Researcher: Which surface of the target does this binder cover?

Modeller: The target is terrelysin from Aspergillus terreus, and the site is a face of β-strands with its bordering loops and a short helical stretch. The binder is a 63-residue minibinder with two helices. Every structure and outcome here is computed, and none is measured.

Researcher: The target sequence is: MDDSQWVSIHIRDRLAQGNITIRESFLYEGQFHSPEDEKKALTEDDIDQLIIPSEGIGEVCARGRRGSEGWMDLFDGEKKICELHWDNRTKRPSNEFEVIDGDKDYKIECSGWSPQAGPLGHVFIDISAAKKKAAAAAAAK

The starting binder is: MSDKKNIFDEFGEFLSENPEKNSELFDKLAEIFKEYLASGRTEESEKEMEKKRKELYKKYREQ

Backbone model:
């Protein structure tokens, strides 16, 4: 079934202040869509307008007939937190999800996705300040 | 367009202005996810998790 290859990325902003935003979202394969309606396609520009407020959650969904492979950067204001890359294409023997170039000022926890063939499934990304930097940032305020 | 109406923007603003409800929503999603993992990630448990997730979003959006 065409809808059997999908990913749903849940991003929680645990930063004390500031919004997490998405930049440079891009799909090599597949289509972004609304988490509430798989038939409502979203563009990379729509995804790049998502704002995840402090203590908030955002969800980015993609699927396709041949699966999906995509990229997006997560930002805290003008500071890049990390890059995300996933590969859930049907021609691949297994799934991949990677957090790339994570900035040391952040703690980035990633869980839940499936490396086995089939949908990548739900991915939970929890972003907070690194312990040393969180204390320094609070003091510097 | 005079005003951008994006369902993510409106829901995001609601959650940002209601941090207790946003935190509650995330905690409940995390619990549903933990149950899914404990069930061994079978096709049946994944389908049940999807059903619960969608119902939960609907409940909070209808506030």
């Amino acid at each position: 079934m065409d809808d059997s290859q999908w990913v749903s990325i849940h991003i929680r902003d645990r930063l004390a202040q500031g919004n997490i935003t998405i930049r440079e979202s891009f799909l090599y394969e597949g289509q972004f869509h609304s988490p509430e309606d798989e038939k409502k396609a979203l563009t990379e520009d729509d995804i790049d307008q998502l704002i995840i407020p402090s203590e908030g959650i955002g969800e980015v969904c993609a699927r396709g007939r041949r699966g999906s492979e995509g990229w997006m950067d997560l930002f805290d204001g003008e500071k890049k937190i990390c890059e995300l890359h996933w590969d859930n294409r049907t021609k691949r023997p297994s799934n991949e999800f990677e957090v790339i170039d994570g900035d040391k000022d952040y703690k980035i926890e990633c869980s839940g996705w499936s490396p086995q063939a089939g949908p990548l499934g739900h991915v939970f990304i929890d972003i907070s300040a690194a312990k040393k930097k969180a204390a320094a940032a609070a003091a510097a305020k | 367009m005079s005003d951008k109406k994006n369902i993510f923007d409106e829901f995001g603003e609601f959650l940002s202005e209601n941090p207790e409800k946003n935190s509650e929503l995330f905690d409940k999603l995390a619990e549903i996810f933990k149950e899914y993992l404990a069930s061994g990630r079978t096709e049946e448990s994944e389908k049940e998790m999807e059903k619960k997730r969608k119902e939960l979003y609907k409940k909070y959006r209808e506030q």

What does Asn22→Thr + Phe26→Asp do to the binder?

Modeller: Both positions lie in the first helix. The starting design has no reliable placement on the target, so their contacts are unknown. Predicted stability stays about the same, and the variant's placement is equally uncertain. The starting design remains the parent, meaning the best design so far.

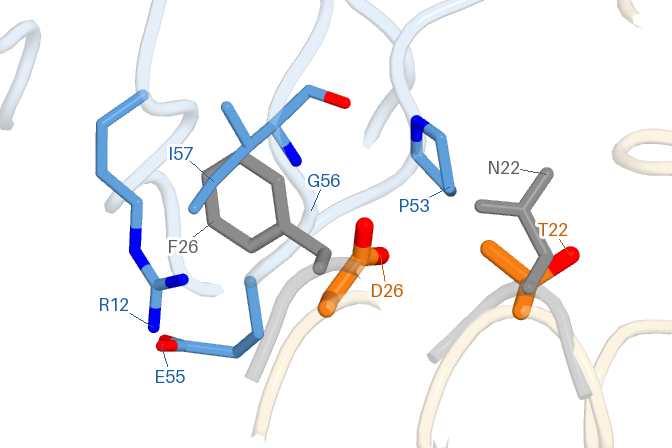
Phe26→Asp and Asn22→Thr near target Arg12, Glu55 and Ile57, with the parent overlaid on the new pose, old side chains gray, new ones orange and target residues blue. In every panel, a dashed line is a polar contact in that particular model; a bond that most other predictions lack is treated as absent in the text.

Researcher: And Lys4→Ser + Ile7→Arg?

Modeller: These sit in the N-terminal loop, with no assignable partners. The prediction is essentially unchanged. Moving a positive charge along the loop yields no dependable pose, and the parent stays.

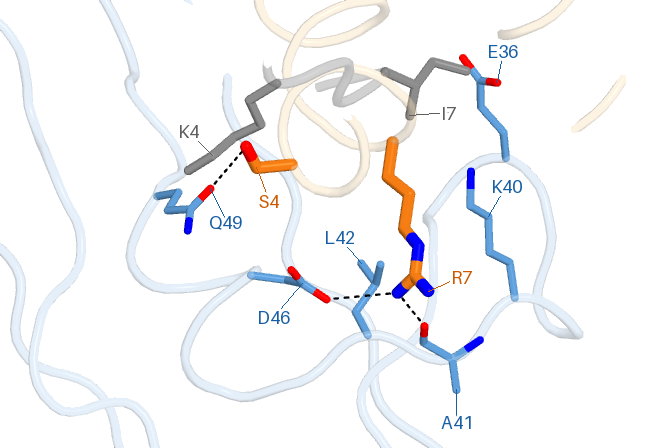
Ile7→Arg and Lys4→Ser, with target Glu36, Lys40, Asp46 and Gln49.

Researcher: What about Lys4→Asn + Tyr57→His?

Modeller: That pairs the loop lysine with a tyrosine in the second helix, neither with known contacts. The variant is predicted to be neutral. Its placement is still unresolved, and it is not kept.

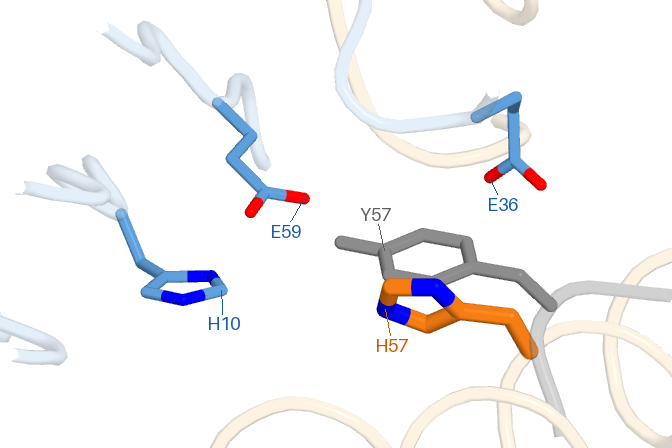
Tyr57→His, with target His10, Glu36 and Glu59.

Researcher: How does Lys4→Leu + Asp27→Ala + Leu29→Trp fare?

Modeller: It removes a charge from the loop and another from the first helix, and enlarges a leucine in that helix, all without established partners. It is predicted to destabilize the complex and is dropped. With no trustworthy pose, contacts cannot explain why.

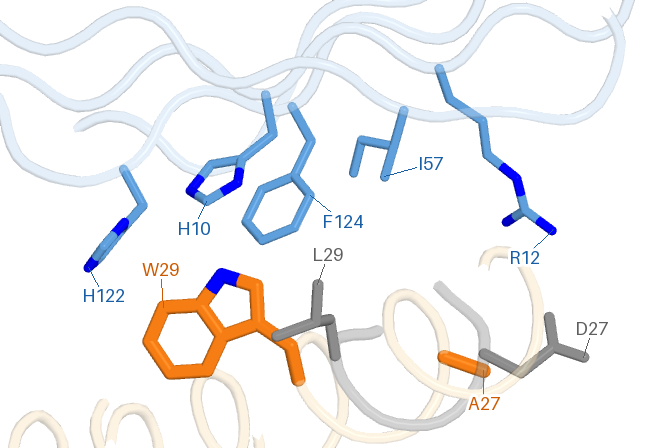
Leu29→Trp and Asp27→Ala, with target His10, Arg12 and Phe124.

Researcher: And Phe33→Tyr + Arg41→Met + Arg53→Met?

Modeller: These lie in the first helix, the connecting loop and the second helix, respectively, again with undefined contacts. Predicted stability hardly moves. The binder still has no settled position, so the parent stands.

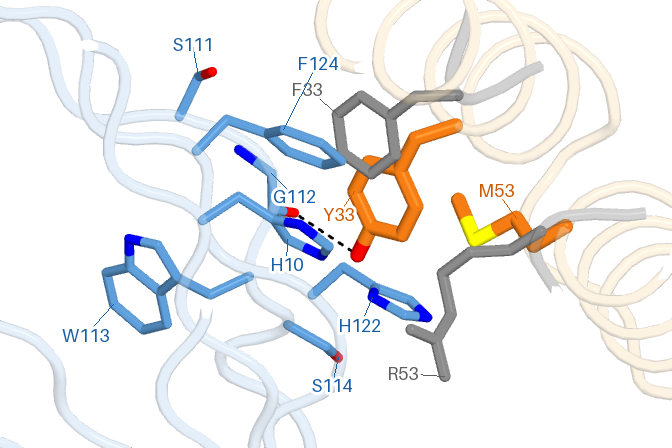
Phe33→Tyr and Arg53→Met, with target Gly112, His122 and Phe124.

Researcher: What happens with Phe33→Asn + Arg41→Lys?

Modeller: Neither old residue has a definite partner. The pair is predicted to stabilize the complex and becomes the parent, now with a credible pose. Binder Asn33 hydrogen-bonds to the backbone of target Gly112 and His122 and rests against His122 and Phe124. Binder Lys41 bonds to the backbone of target Gln116 and Pro119 and lies along Gln116 and Gly118. Both side chains can donate hydrogen bonds to exposed carbonyls, which may locate the binder, though their contributions cannot be separated.

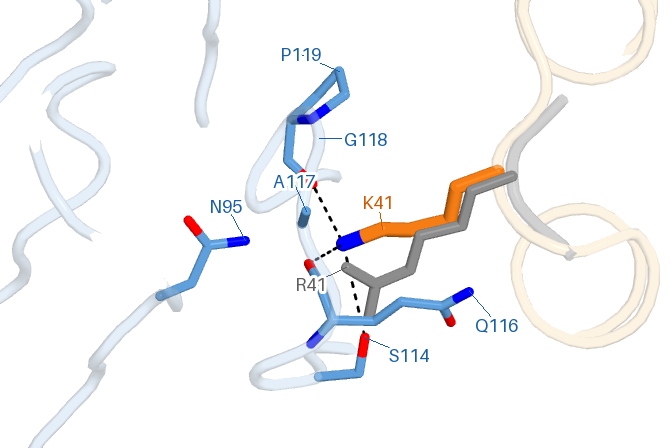
Arg41→Lys beside target Gln116, Gly118 and Pro119, with the parent overlaid on the new pose.

Researcher: What about Asn6→Tyr + Leu29→Asn?

Modeller: Binder Asn6, in the loop, grazes target Gln49, while Leu29 leans on target Phe124. No appreciable change is predicted, and the parent stays. Tyr6 reaches target Ile51 and Pro53, and Asn29 still meets target Phe124. The loop gains other contacts, but binder Phe8, Pro19 and Phe26 each lose a partner, so gains and losses may cancel.

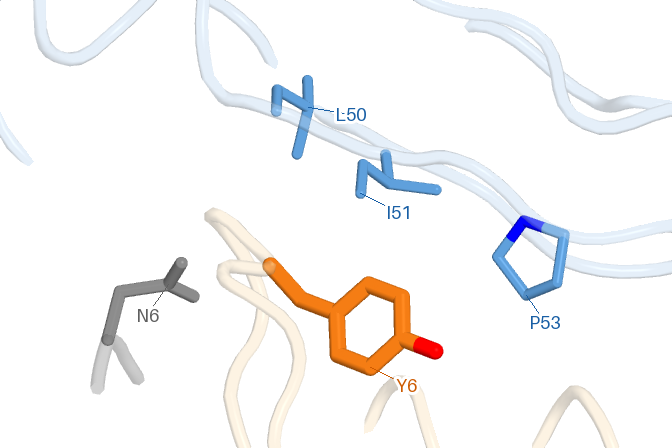
Asn6→Tyr near target Leu50, Ile51 and Pro53, with the parent overlaid on the new pose.

Researcher: And Phe8→Lys + Phe11→Asp, in the same loop?

Modeller: Phe8 nestles among target Pro35, Leu42, Ile47 and Leu50, whereas Phe11 only brushes target Glu36. The complex is predicted to be about as stable, and the variant is not kept. Lys8 has no lasting contact and Asp11 only glancing ones. However, the pose shifts and binder Glu10 meets target Ser34 and Lys40, perhaps offsetting the lost hydrophobic packing.

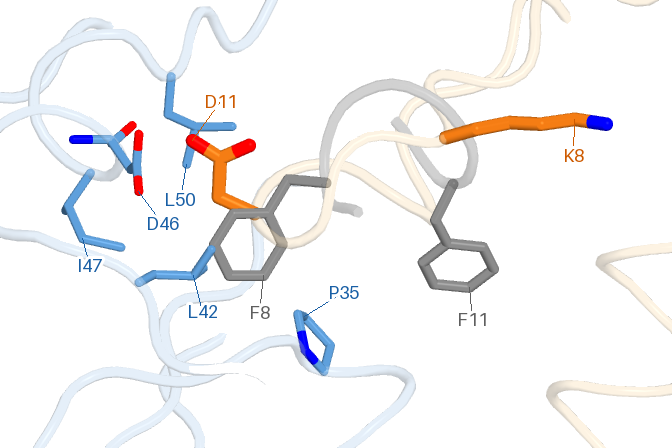
Phe8→Lys and Phe11→Asp near target Pro35, Leu42 and Leu50, with the parent overlaid on the new pose.

Researcher: What does Lys41→Gln + Arg53→Gln do?

Modeller: Lys41 holds the target backbone at Gln116 and Pro119, and Arg53 skims target Pro35 and His122. The pair is predicted to destabilize the complex and is discarded. Gln41 bonds instead to target Ser114, and Gln53 to target His122. The binder shifts, parting its Met49 from target His122 and its Arg61 from target Glu36. Losing lysine's charged grip on the backbone is a plausible cause, but it is not isolated.

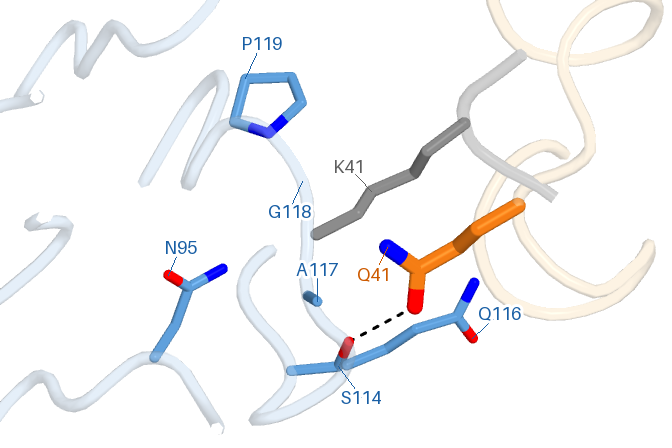
Lys41→Gln, with target Ser114, Gln116 and Pro119.

Researcher: How about Asn22→Glu + Leu29→Trp?

Modeller: Asn22 bonds to the backbone of target Glu55 and touches target Ile57, while Leu29 meets target Phe124. The prediction is a destabilized complex, so the parent stays. Glu22 makes only faint contact, although Trp29 lies against target His10 and Phe124. Glutamate cannot donate asparagine's hydrogen bond and brings negative charge near target Glu55. Tryptophan's bulk may also contribute, since both variants containing Trp29 fare worse.

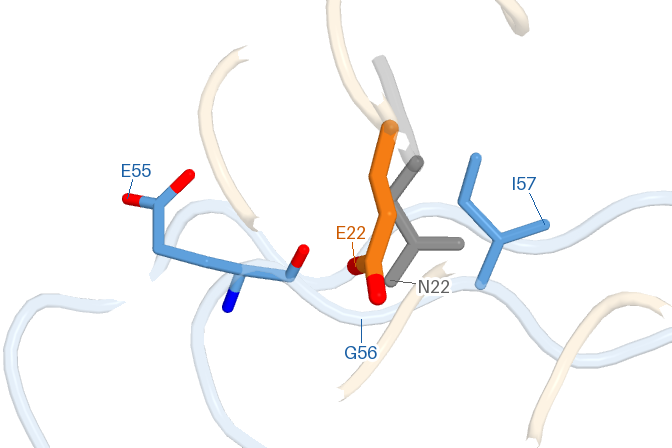
Asn22→Glu, with target Glu55, Gly56 and Ile57.

Researcher: And Phe8→Trp + Asn33→Tyr?

Modeller: Phe8 occupies the hydrophobic patch around target Leu42, and Asn33 bonds to the target backbone at Gly112 and His122. The predicted effect is neutral, and neither substitution is retained. Trp8 keeps the patch and adds a bond to the backbone of target Asp46. Tyr33 loses the hydrogen bonds but covers target Gly112, Gly121, His122 and Phe124. Broader packing may make up for the lost polar contacts.

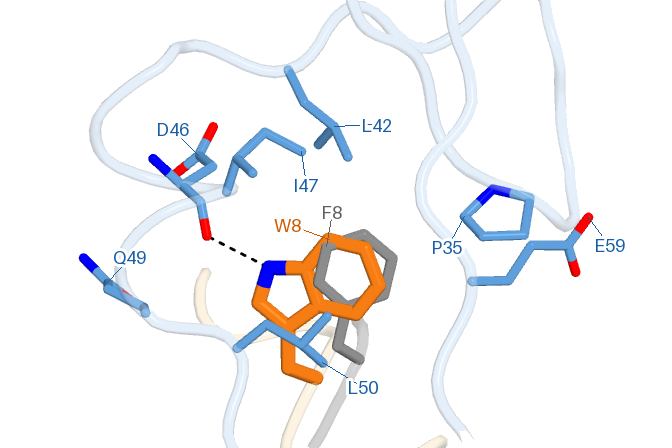
Phe8→Trp, with target Pro35, Leu42, Asp46 and Leu50.

Researcher: What about Glu13→Thr + Phe14→Ile?

Modeller: Neither loop residue has a consistent partner in the parent. Together the substitutions are predicted to stabilize the complex, and both are carried forward. Ile14 forms a backbone-to-backbone hydrogen bond with target Ile57, Thr13 lightly touches the surface nearby, and binder Leu15 meets target Pro53. Threonine and isoleucine are β-branched and favor extended chains, which may help the loop lie along the target strand. Removing an acid near target Glu59 could also help.

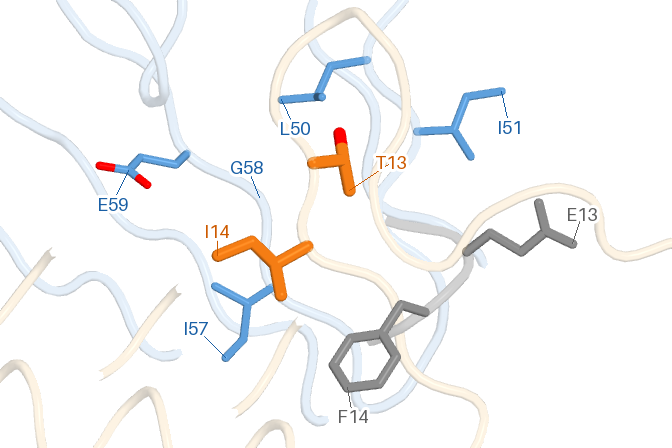
Glu13→Thr and Phe14→Ile near target Ile51, Ile57 and Glu59, with the previous parent overlaid on the new pose.

Researcher: How does Glu17→Asp + Asn18→Asp + Arg61→Asn fare?

Modeller: Glu17 and Asn18, in the loop, make no persistent contact, while Arg61, in the second helix, forms a salt bridge with target Glu36. The variant is predicted to stabilize the complex and becomes the parent. None of the new side chains holds the target, but binder Ile7 and Phe8 now hydrogen-bond to target Glu36 through their backbones. Removing the arginine may free that glutamate for the loop, though the aspartates could also act indirectly.

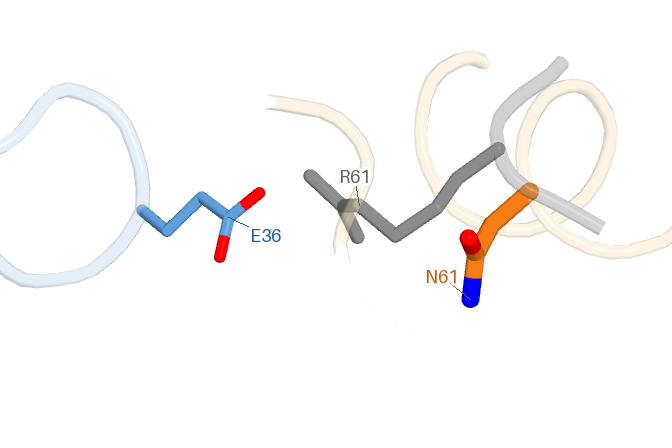
Arg61→Asn, with target Glu36.

Researcher: And Phe11→Tyr + Ile14→Phe?

Modeller: In this parent, Phe11 rests on target Asp46, Gln49 and Leu50, and Ile14 both bonds to and presses against target Ile57. These substitutions are predicted to destabilize the complex and are dropped. Tyr11 keeps the same neighbors, while Phe14 keeps the backbone bond but loses the packing. Binder Ile7 and Phe8 also lose their bonds to target Glu36. That fits a preference for isoleucine at position 14, without excluding a cost from the tyrosine.

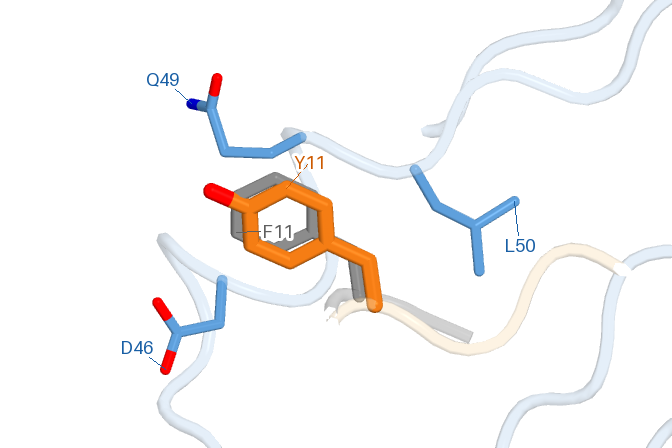
Phe11→Tyr, with target Asp46, Gln49 and Leu50.

Researcher: Which design is best overall?

Modeller: The one carrying Glu13→Thr + Phe14→Ile + Glu17→Asp + Asn18→Asp + Phe33→Asn + Arg41→Lys + Arg61→Asn. Its complex is predicted to be far more stable than the starting one, with moderate confidence in the interface.

Its sequence is: MSDKKNIFDEFGTILSDDPEKNSELFDKLAEINKEYLASGKTEESEKEMEKKRKELYKKYNEQ

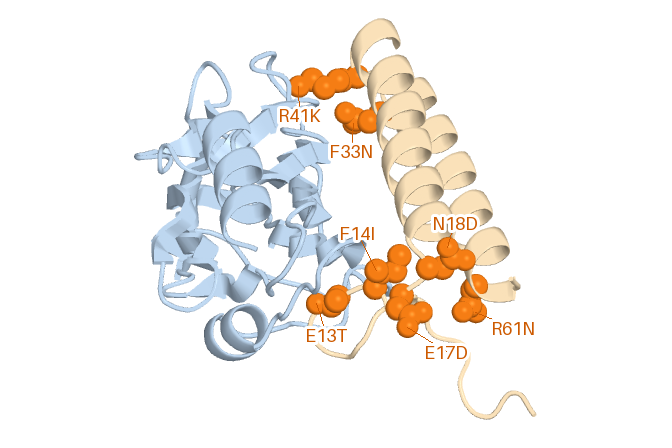
The whole final complex, with the target pale blue, the binder pale orange and side chains that differ from the start as orange spheres.

Researcher: So what does this target want from a binder?

Modeller: The predictions favor hydrogen bonds to its exposed backbone. That means side-chain donors at binder positions 22, 33 and 41, here asparagine, asparagine and lysine, and β-branched residues at 13 and 14 beside the target's Ile57 strand. Binder Phe26, Leu29 and Ala30 supply a nonpolar face over target Phe124, and binder Asp27 pairs with target Arg12, though their individual worth is untested. Positions 8 and 11 contribute aromatic packing, but tolerate charged replacements in an earlier parent.

The predictions disfavor variants with glutamate at 22, tryptophan at 29, glutamine at 41 or phenylalanine at 14, each seen only alongside other substitutions. They also suggest that extra contacts alone need not help, and that a salt bridge can be worth giving up when its target partner finds the binder's backbone instead.